# Antibody Side Chains Against a YCII-Related Domain Protein

What stands out at this site? An arginine on a target helix, long and positively charged, which the starting antibody meets from both of its chains. The target is a YCII-related domain-containing protein from Alphaproteobacteria, and the sequence shown may be one domain of it.

Is any of this measured? No: the structures are computed models, and whatever is called a binding effect here is a computational prediction.

Target: MPMFAFICRDGGDKSEARRTHLIEHLRYVESIVDHMVVGGPCPPTAPFDLRQFEASLMVYKAETMSQARELLENDPYYKNKIWDSVETLLFNPVAGTYIGGTTWDIVDGQMIRKANAQTAE

Starting antibody, heavy and light variable domains: VH: DVQLQESGPGLVKPSQSLSLTCSVTGYSDISGDIWSWIRQFPGNKLEWMGYIYLFDYISFNPSLKSRFSITRDTSKNQFFLKLNSVTTEDTATYYCTRFGLKLSAFDFWGQGTSVTVSS VL: DIQLTQTTSSLSASLGDRVTISCRASQDIKKYLNWYQQKPDGTVKLLIYYASKLYSGVPSRFTASGSGRDYSLAISNLEQEDIATYFCQQALQTPFTFGGGTKLEIK

Predicted starting complex, target first:
């Protein structure tokens, strides 16, 4: 199933609005969590000690871009204009602790796909 | 079996800081939940003060922004209230609570601790 | 901020009666309305969440309903243990806010 990564940028200080709507946002995420690969807020690149976020990364699995976009656009953070802009990427997760390591093995100097790699399907 | 217990001084002088502890027992790890302070003024008005959530994210009542902080020590299953520059208007019963996200309600409450701010 | 109004601050009834306590929100709160019981000793317990859902261990004589801005709690077959103050609270968004409370007395 395709995975769609959305980089959702606040485009300014939305700290108060994020606090106001966090519980609505969390309820929504719970209701669609079976469609979510990973999601969370993104602090500024400086060391974080201010409880500020400037973006969210939202990664959904869906059959189509339209379905993935609908998941994003029903989020209270989208509806309340917390996210000022959205960048979209198709995403193939091939390595990481969230997927159990790698989706490949090295056999005789050749990369082959693991038999139970879930992210390739 | 989950129990919340407030502790701290019952009397604080004006302009000082109020510090309270909530101890959570019968619970394995508080780090993944939303923990809150609620106070009840004389005359029964309830006011939500704020909560602490995952990654020490804090939300608070705007009326308390500059004076209120909430922290936690997950190794002791405790979370803490600090309220700076108190006045007699901060005299209240203070409750620690959990906000259950699925219920969207405060499902665990401490017994409350009375705090008087008086010269 | 979302304001909640409980217009009845005090209510007197007899054992076995049915009473209804109202709560009105300043805006649509989409059924994110909870009810709490505070006993005279200060103990607070959740009764109802999401407008009408009964919390675990709460007797079925407590019922609740509402949507939009208007919500109510009903207590049937009043018992002595129901002497308490009842608060509504909205959980749509922060700051979370409470109604002023309705004190129930048994005459």

How does the starting design sit? Numbers count along each chain as shown. The arginine is target R27, held by hydrogen bonds from heavy-chain S104 and from the backbones of light-chain A91 and L92, with light-chain Y32 against it. Around it lie greasy target residues (L22, I23, L26), more positive ones (R18, R19, R51) and negative ones (E24, E30). Heavy-chain F99 and L101 cover I23, and heavy-chain Y57 spans R19, L22 and F53.

## Heavy-chain Y53F + S59D, light-chain T94S

I would like to ask, if you don't mind, whether heavy-chain Y53F + S59D with light-chain T94S is bad news for the binding of the binder.

No, it's good news: the prediction is better binding, and all three mutations join the baseline. In CDR-H2, S59 only grazes target R19, while D59 forms a salt bridge with it. F53 keeps the contact Y53 has with L26. In CDR-L3, S94 gives up the side-chain hydrogen bond to the backbone of R19 but keeps the backbone pairing with T20. The new opposite charge beside R19 probably helps, though this variant alone cannot divide the credit.

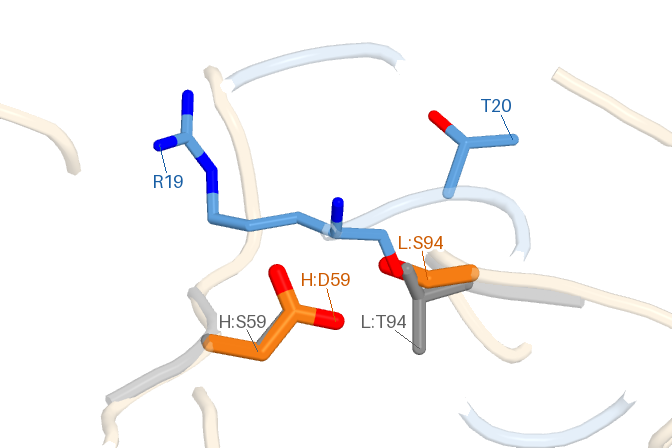
Light-chain T94S and heavy-chain S59D, with target R19 and T20; old side chains are gray, new ones orange and target residues blue. Dashes in these pictures mark polar contacts in a single prediction; some don't hold up in repeat predictions, and the text doesn't count them.

## Light-chain Y32Q

Is binding to the target enhanced by the light-chain Y32Q variant?

No, it is predicted to be diminished, and the baseline stands. Y32, in CDR-L1, lays an aromatic ring against target R27. Q32 still touches R27, and light-chain K30 gains a salt bridge with E24, but the backbone hydrogen bonds from A91 and L92 to R27 disappear. The likely reason is a weaker hold on R27, as glutamine offers neither an aromatic ring nor a negative charge.

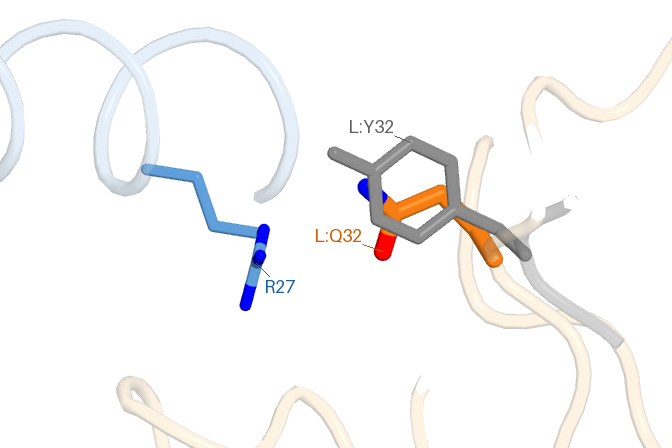
Light-chain Y32Q, with target R27.

## Heavy-chain Y57D

Is heavy-chain Y57D expected to be affinity-enhancing or affinity-reducing?

It is expected to be reducing, so the baseline keeps Y57. This CDR-H2 tyrosine lies across target R19, L22 and F53. D57 merely skims L22 and F53 and does not reach R19, despite its opposite charge. A small charged side chain is probably a poor substitute for a broad ring beside greasy L22 and F53.

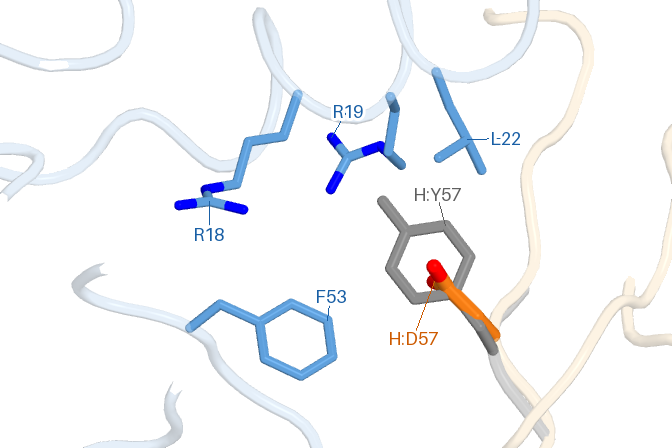
Heavy-chain Y57D, with target R18, R19, L22 and F53.

## Heavy-chain I58G

Would you kindly tell me whether the heavy-chain I58G variant is a gain or a loss for binding, in your view?

Seemingly a loss, by prediction, and I58 stays. In CDR-H2, the isoleucine makes only light contact with target R19 and R51. Glycine, with no side chain, loses the touch on R51, and neighboring F60 comes away from R19. The missing bulk is a plausible cause, though the contacts at stake are slim.

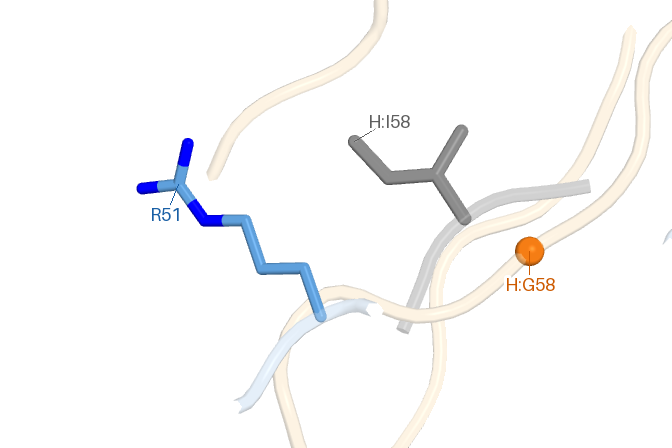
Heavy-chain I58G, with target R51.

## Heavy-chain F99R

In terms of binding, is the heavy-chain F99R variant an improvement or a regression over the running best?

A regression, and a large one by prediction; the baseline is unchanged. F99, in CDR-H3, covers target I23. With R99 the model finds no placement it can trust, so there are no new contacts to read. The likely trouble is a positive charge where a greasy ring had met a greasy partner.

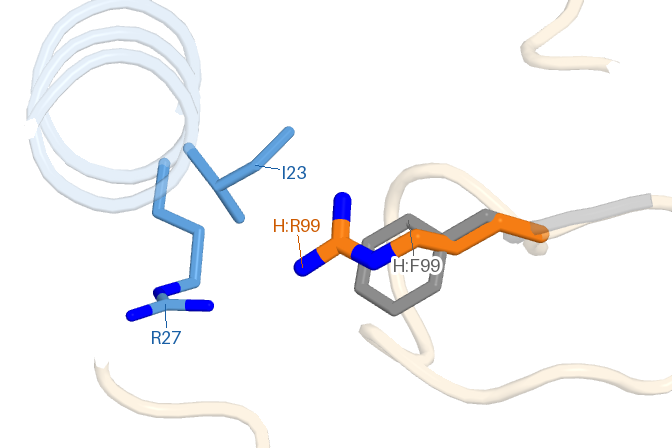
Heavy-chain F99R laid onto the baseline's pose, with target I23 and R27.

## Heavy-chain D59M

Would heavy-chain D59M be considered an affinity-maturing change?

No, it is predicted to erode affinity, and by a wide margin, so D59 stays. The aspartate holds target R19 through a salt bridge. M59 still touches R19 and adds a contact with L22, but it carries no charge, and F60 loses R19 as well. Since this is a single mutation, the loss points to the acid at 59, probably through its charge.

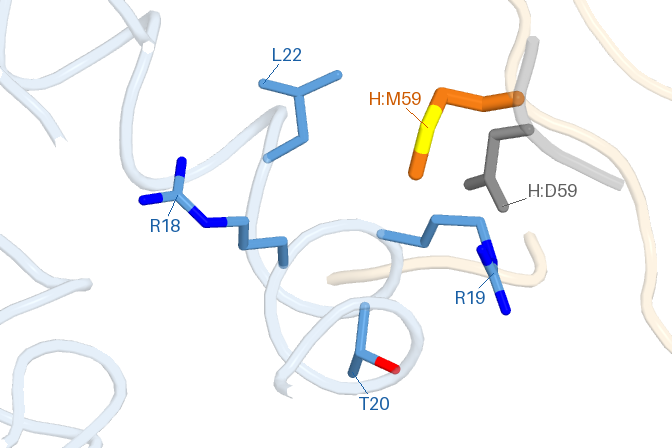
Heavy-chain D59M, with target R18, R19, T20 and L22.

## Heavy-chain D59W + L101Y, light-chain S94T

I would like to ask, if you don't mind, whether heavy-chain D59W + L101Y with light-chain S94T is bad news for the binding of the binder.

Yes, the prediction is bad news, and the baseline carries on. W59 stays against target R19 without the salt bridge. In CDR-H3, Y101 keeps L101's contacts with I23, L26 and E30 and adds a hydrogen bond to E30. T94 regains its hydrogen bond to the backbone of R19. Elsewhere, heavy-chain Y51 loses I23 and Y57 loses F53. The missing charge at 59 is a reasonable suspect, but the three mutations are not separated.

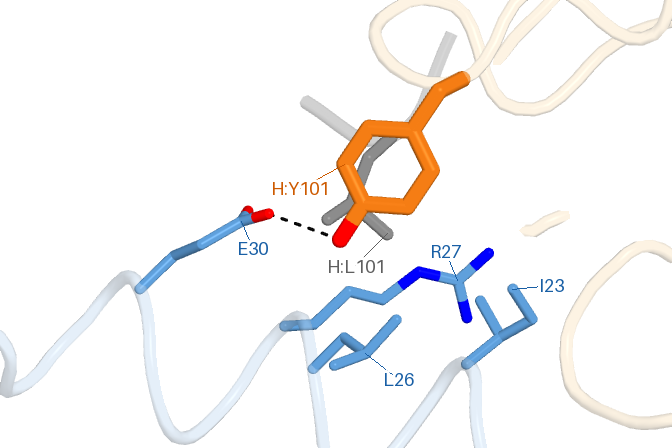
Heavy-chain L101Y, with target I23, L26, R27 and E30.

## Heavy-chain Y57R

Is binding to the target enhanced by the heavy-chain Y57R variant?

No, it is predicted to be diminished, and Y57 remains in the baseline. R57 keeps the tyrosine's contacts with target L22 and F53 but loses R19. Two positive charges repel, which probably explains the lost contact. With Y57D also worse, neither sign of charge replaces the ring here.

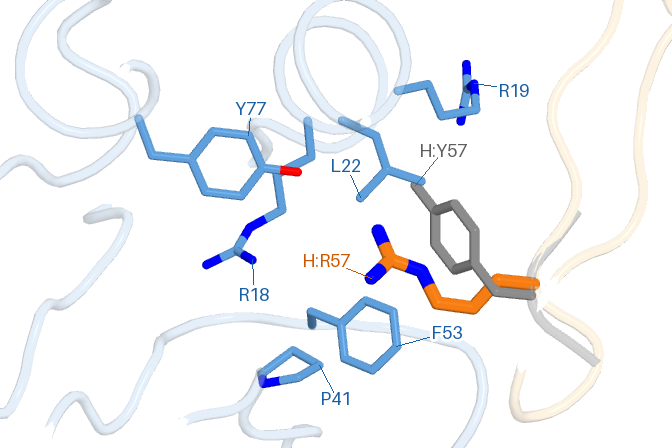
Heavy-chain Y57R, with target R18, R19, L22, P41, F53 and Y77.

## Heavy-chain Y51D + F60H, light-chain Y32R

Is heavy-chain Y51D + F60H with light-chain Y32R expected to be affinity-enhancing or affinity-reducing?

It is expected to be strongly reducing, and the baseline holds. Before the change, Y51 rests on target L22 and I23, F60 on R19, and light-chain Y32 on R27. Afterward the model offers no dependable pose, so no contact can be assigned to the new residues. A negative charge facing L22 and I23, and a positive one facing R27, both look unfavorable, but the blame cannot be shared out.

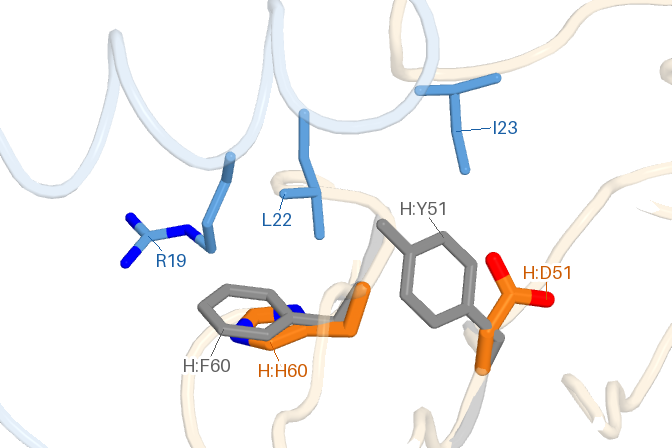
Heavy-chain Y51D and F60H laid onto the baseline's pose, with target R19, L22 and I23.

## Heavy-chain F53Y + L54R, light-chain S94T

Would you kindly tell me whether the variant with heavy-chain F53Y + L54R and light-chain S94T is a gain or a loss for binding, in your view?

Seemingly neither; the prediction is a wash, and the baseline is kept. Y53 touches target L26 just as F53 does, and position 54 has no steady target contact before or after. T94 regains the hydrogen bond to the backbone of R19 with no visible benefit. Two of the first variant's three mutations are undone here at no net cost, which hints that S59D mattered most there, unless L54R is masking a loss.

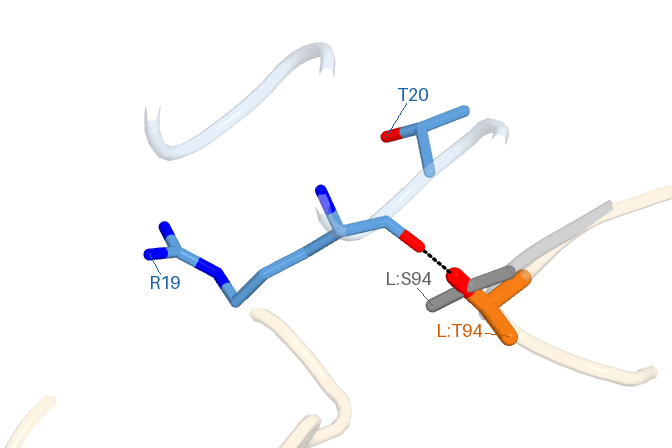
Light-chain S94T, with target R19 and T20.

## Heavy-chain F60Y

In terms of binding, is the heavy-chain F60Y variant an improvement or a regression over the running best?

Neither; it is predicted to perform on par, and the baseline keeps F60. The phenylalanine, at the far end of CDR-H2, rests on target R19, whereas Y60 has no steady contact. That the contact vanishes without a penalty suggests it contributes little.

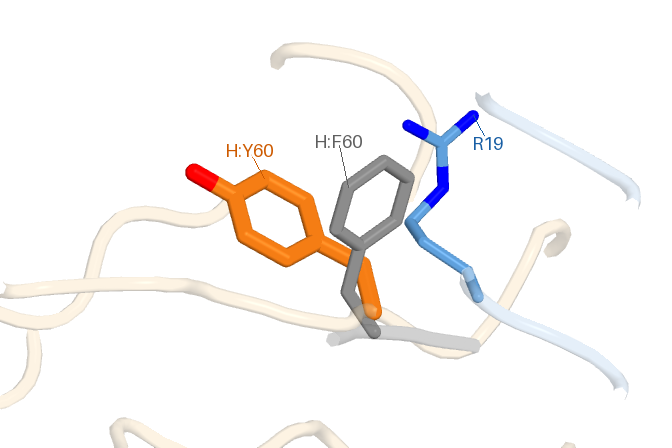
Heavy-chain F60Y, with target R19.

## Heavy-chain F99Q, light-chain A91P + S94A

Would heavy-chain F99Q with light-chain A91P + S94A be considered an affinity-maturing change?

No, it is predicted to erode affinity severely, and the baseline is untouched. F99 had covered target I23, the backbone of A91 had bonded to R27, and S94 had paired with T20. The variant yields no pose reliable enough to show what replaces them. Polar glutamine is probably a poor match for I23, in keeping with F99R, but proline and alanine may share the blame.

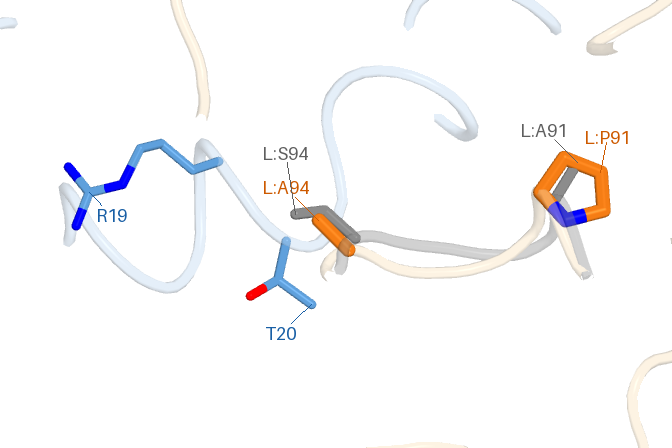
Light-chain S94A and A91P laid onto the baseline's pose, with target R19 and T20.

## Heavy-chain D56E + I58G + L101I

I would like to ask, if you don't mind, whether heavy-chain D56E + I58G + L101I is bad news for the binding of the binder.

Yes, very bad news by prediction, and the baseline stays. E56 reaches target R51 more firmly than D56 does. I101 keeps L26 and E30 and gains R27, but loses I23. G58 again lacks the contact with R51. I58G is already harmful alone, yet the drop here is larger, so another mutation probably adds to it; which one is unclear.

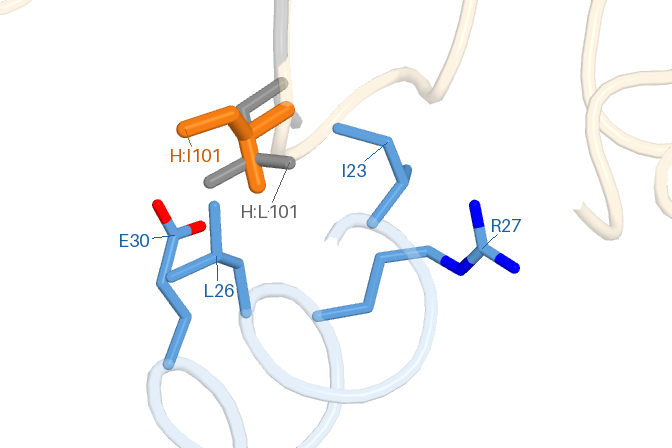
Heavy-chain L101I, with target I23, L26, R27 and E30.

## Heavy-chain S104L

Is binding to the target enhanced by the heavy-chain S104L variant?

No, it is predicted to be greatly diminished, so S104 stays. This small CDR-H3 serine hydrogen-bonds to target R27. With L104, no trustworthy pose emerges. Leucine's side chain is bulkier and cannot form hydrogen bonds, which probably accounts for the damage.

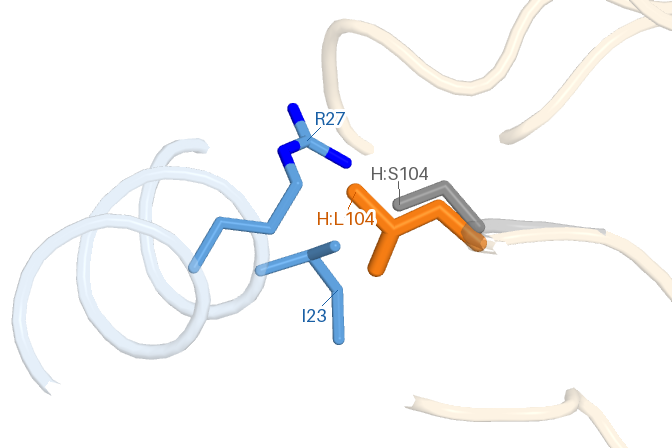
Heavy-chain S104L laid onto the baseline's pose, with target I23 and R27.

## Heavy-chain F60E + F99W, light-chain Y32G

Is heavy-chain F60E + F99W with light-chain Y32G expected to be affinity-enhancing or affinity-reducing?

It is expected to be strongly reducing, and the baseline is retained. The mutations replace F60 at target R19, F99 at I23 and light-chain Y32 at R27, and the model cannot place the result with confidence. Glycine removes the ring at R27, a likely cost, while tryptophan at 99 stays aromatic but is larger. The separate effects cannot be told apart.

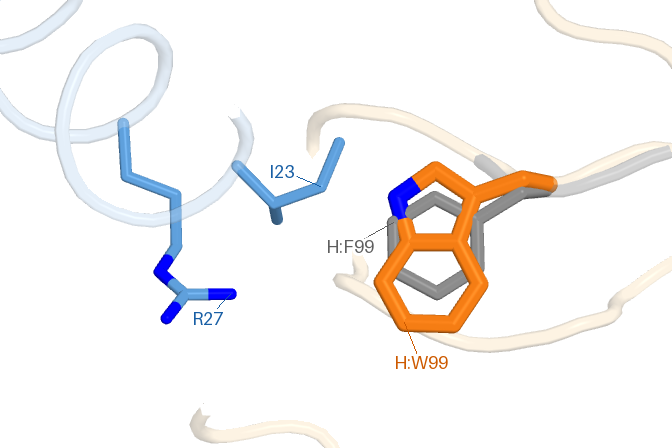
Heavy-chain F99W laid onto the baseline's pose, with target I23 and R27.

## Light-chain Y50D

Would you kindly tell me whether the light-chain Y50D variant is a gain or a loss for binding, in your view?

Seemingly a gain: binding is predicted to improve, and D50 joins the baseline. Y50, in CDR-L2, has no steady target contact, whereas D50 forms a salt bridge with target R27. Light-chain K30 also pairs with E24, and Q93 reaches H21. In exchange, the backbone hydrogen bonds from A91 and L92 to R27 are lost, as is heavy-chain Y51's contact with I23. The opposite charge at R27 probably outweighs those losses.

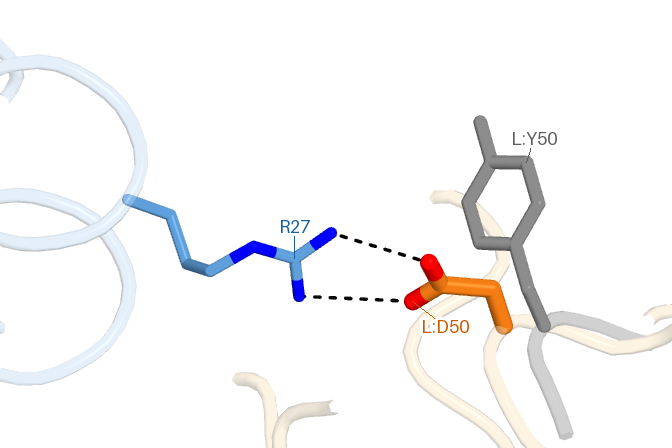
Light-chain Y50D, with target R27.

## Heavy-chain I58V, light-chain L92I + F96Y

In terms of binding, is the variant with heavy-chain I58V and light-chain L92I + F96Y an improvement or a regression over the running best?

A regression, by prediction, and the baseline remains. V58 grazes target R19 as I58 does, I92 still meets E24, and Y96 still meets I23. The contacts therefore do not explain the result, and no single mutation can be blamed.

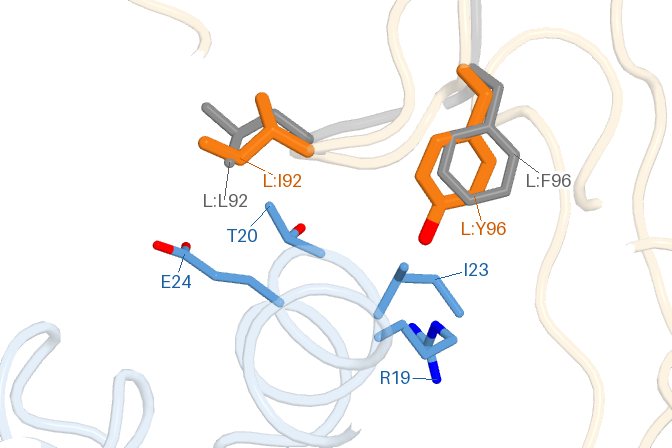
Light-chain L92I and F96Y, with target R19, T20, I23 and E24.

## The final design

Which design finishes best? The starting antibody with heavy-chain Y53F + S59D and light-chain T94S + Y50D, predicted to bind far better than the start, through an interface modelled with moderate confidence.

Final antibody: VH: DVQLQESGPGLVKPSQSLSLTCSVTGYSDISGDIWSWIRQFPGNKLEWMGYIFLFDYIDFNPSLKSRFSITRDTSKNQFFLKLNSVTTEDTATYYCTRFGLKLSAFDFWGQGTSVTVSS VL: DIQLTQTTSSLSASLGDRVTISCRASQDIKKYLNWYQQKPDGTVKLLIYDASKLYSGVPSRFTASGSGRDYSLAISNLEQEDIATYFCQQALQSPFTFGGGTKLEIK

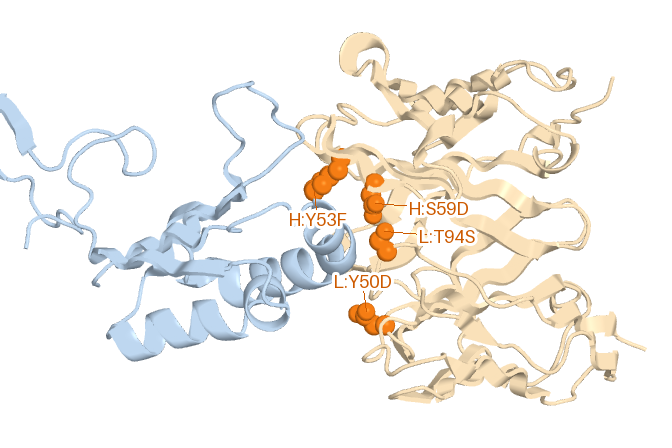
The whole final complex, with the target pale blue, the binder pale orange and the side chains that differ from the start as orange spheres.

## What this target wants from a binder

Which positions carry the interface? The predictions favor acids facing the target's arginines: heavy-chain D59 at R19 and light-chain D50 at R27. They favor keeping heavy-chain S104, small and polar, at R27, and an aromatic residue at light-chain 32.

What belongs on the greasy patch? Phenylalanine at heavy-chain 99, over I23, and tyrosine at heavy-chain 57, across R19, L22 and F53. Heavy-chain L101 also covers I23, L26 and E30, though its replacements were tried only in company.

What should be avoided? Uncharged side chains at heavy-chain 59, charged ones at heavy-chain 57, arginine at heavy-chain 99, leucine at heavy-chain 104 and glycine at heavy-chain 58. Where is there freedom? Heavy-chain 60 accepts tyrosine, and heavy-chain 53 and light-chain 94 seem tolerant, though those two were only tested alongside other mutations.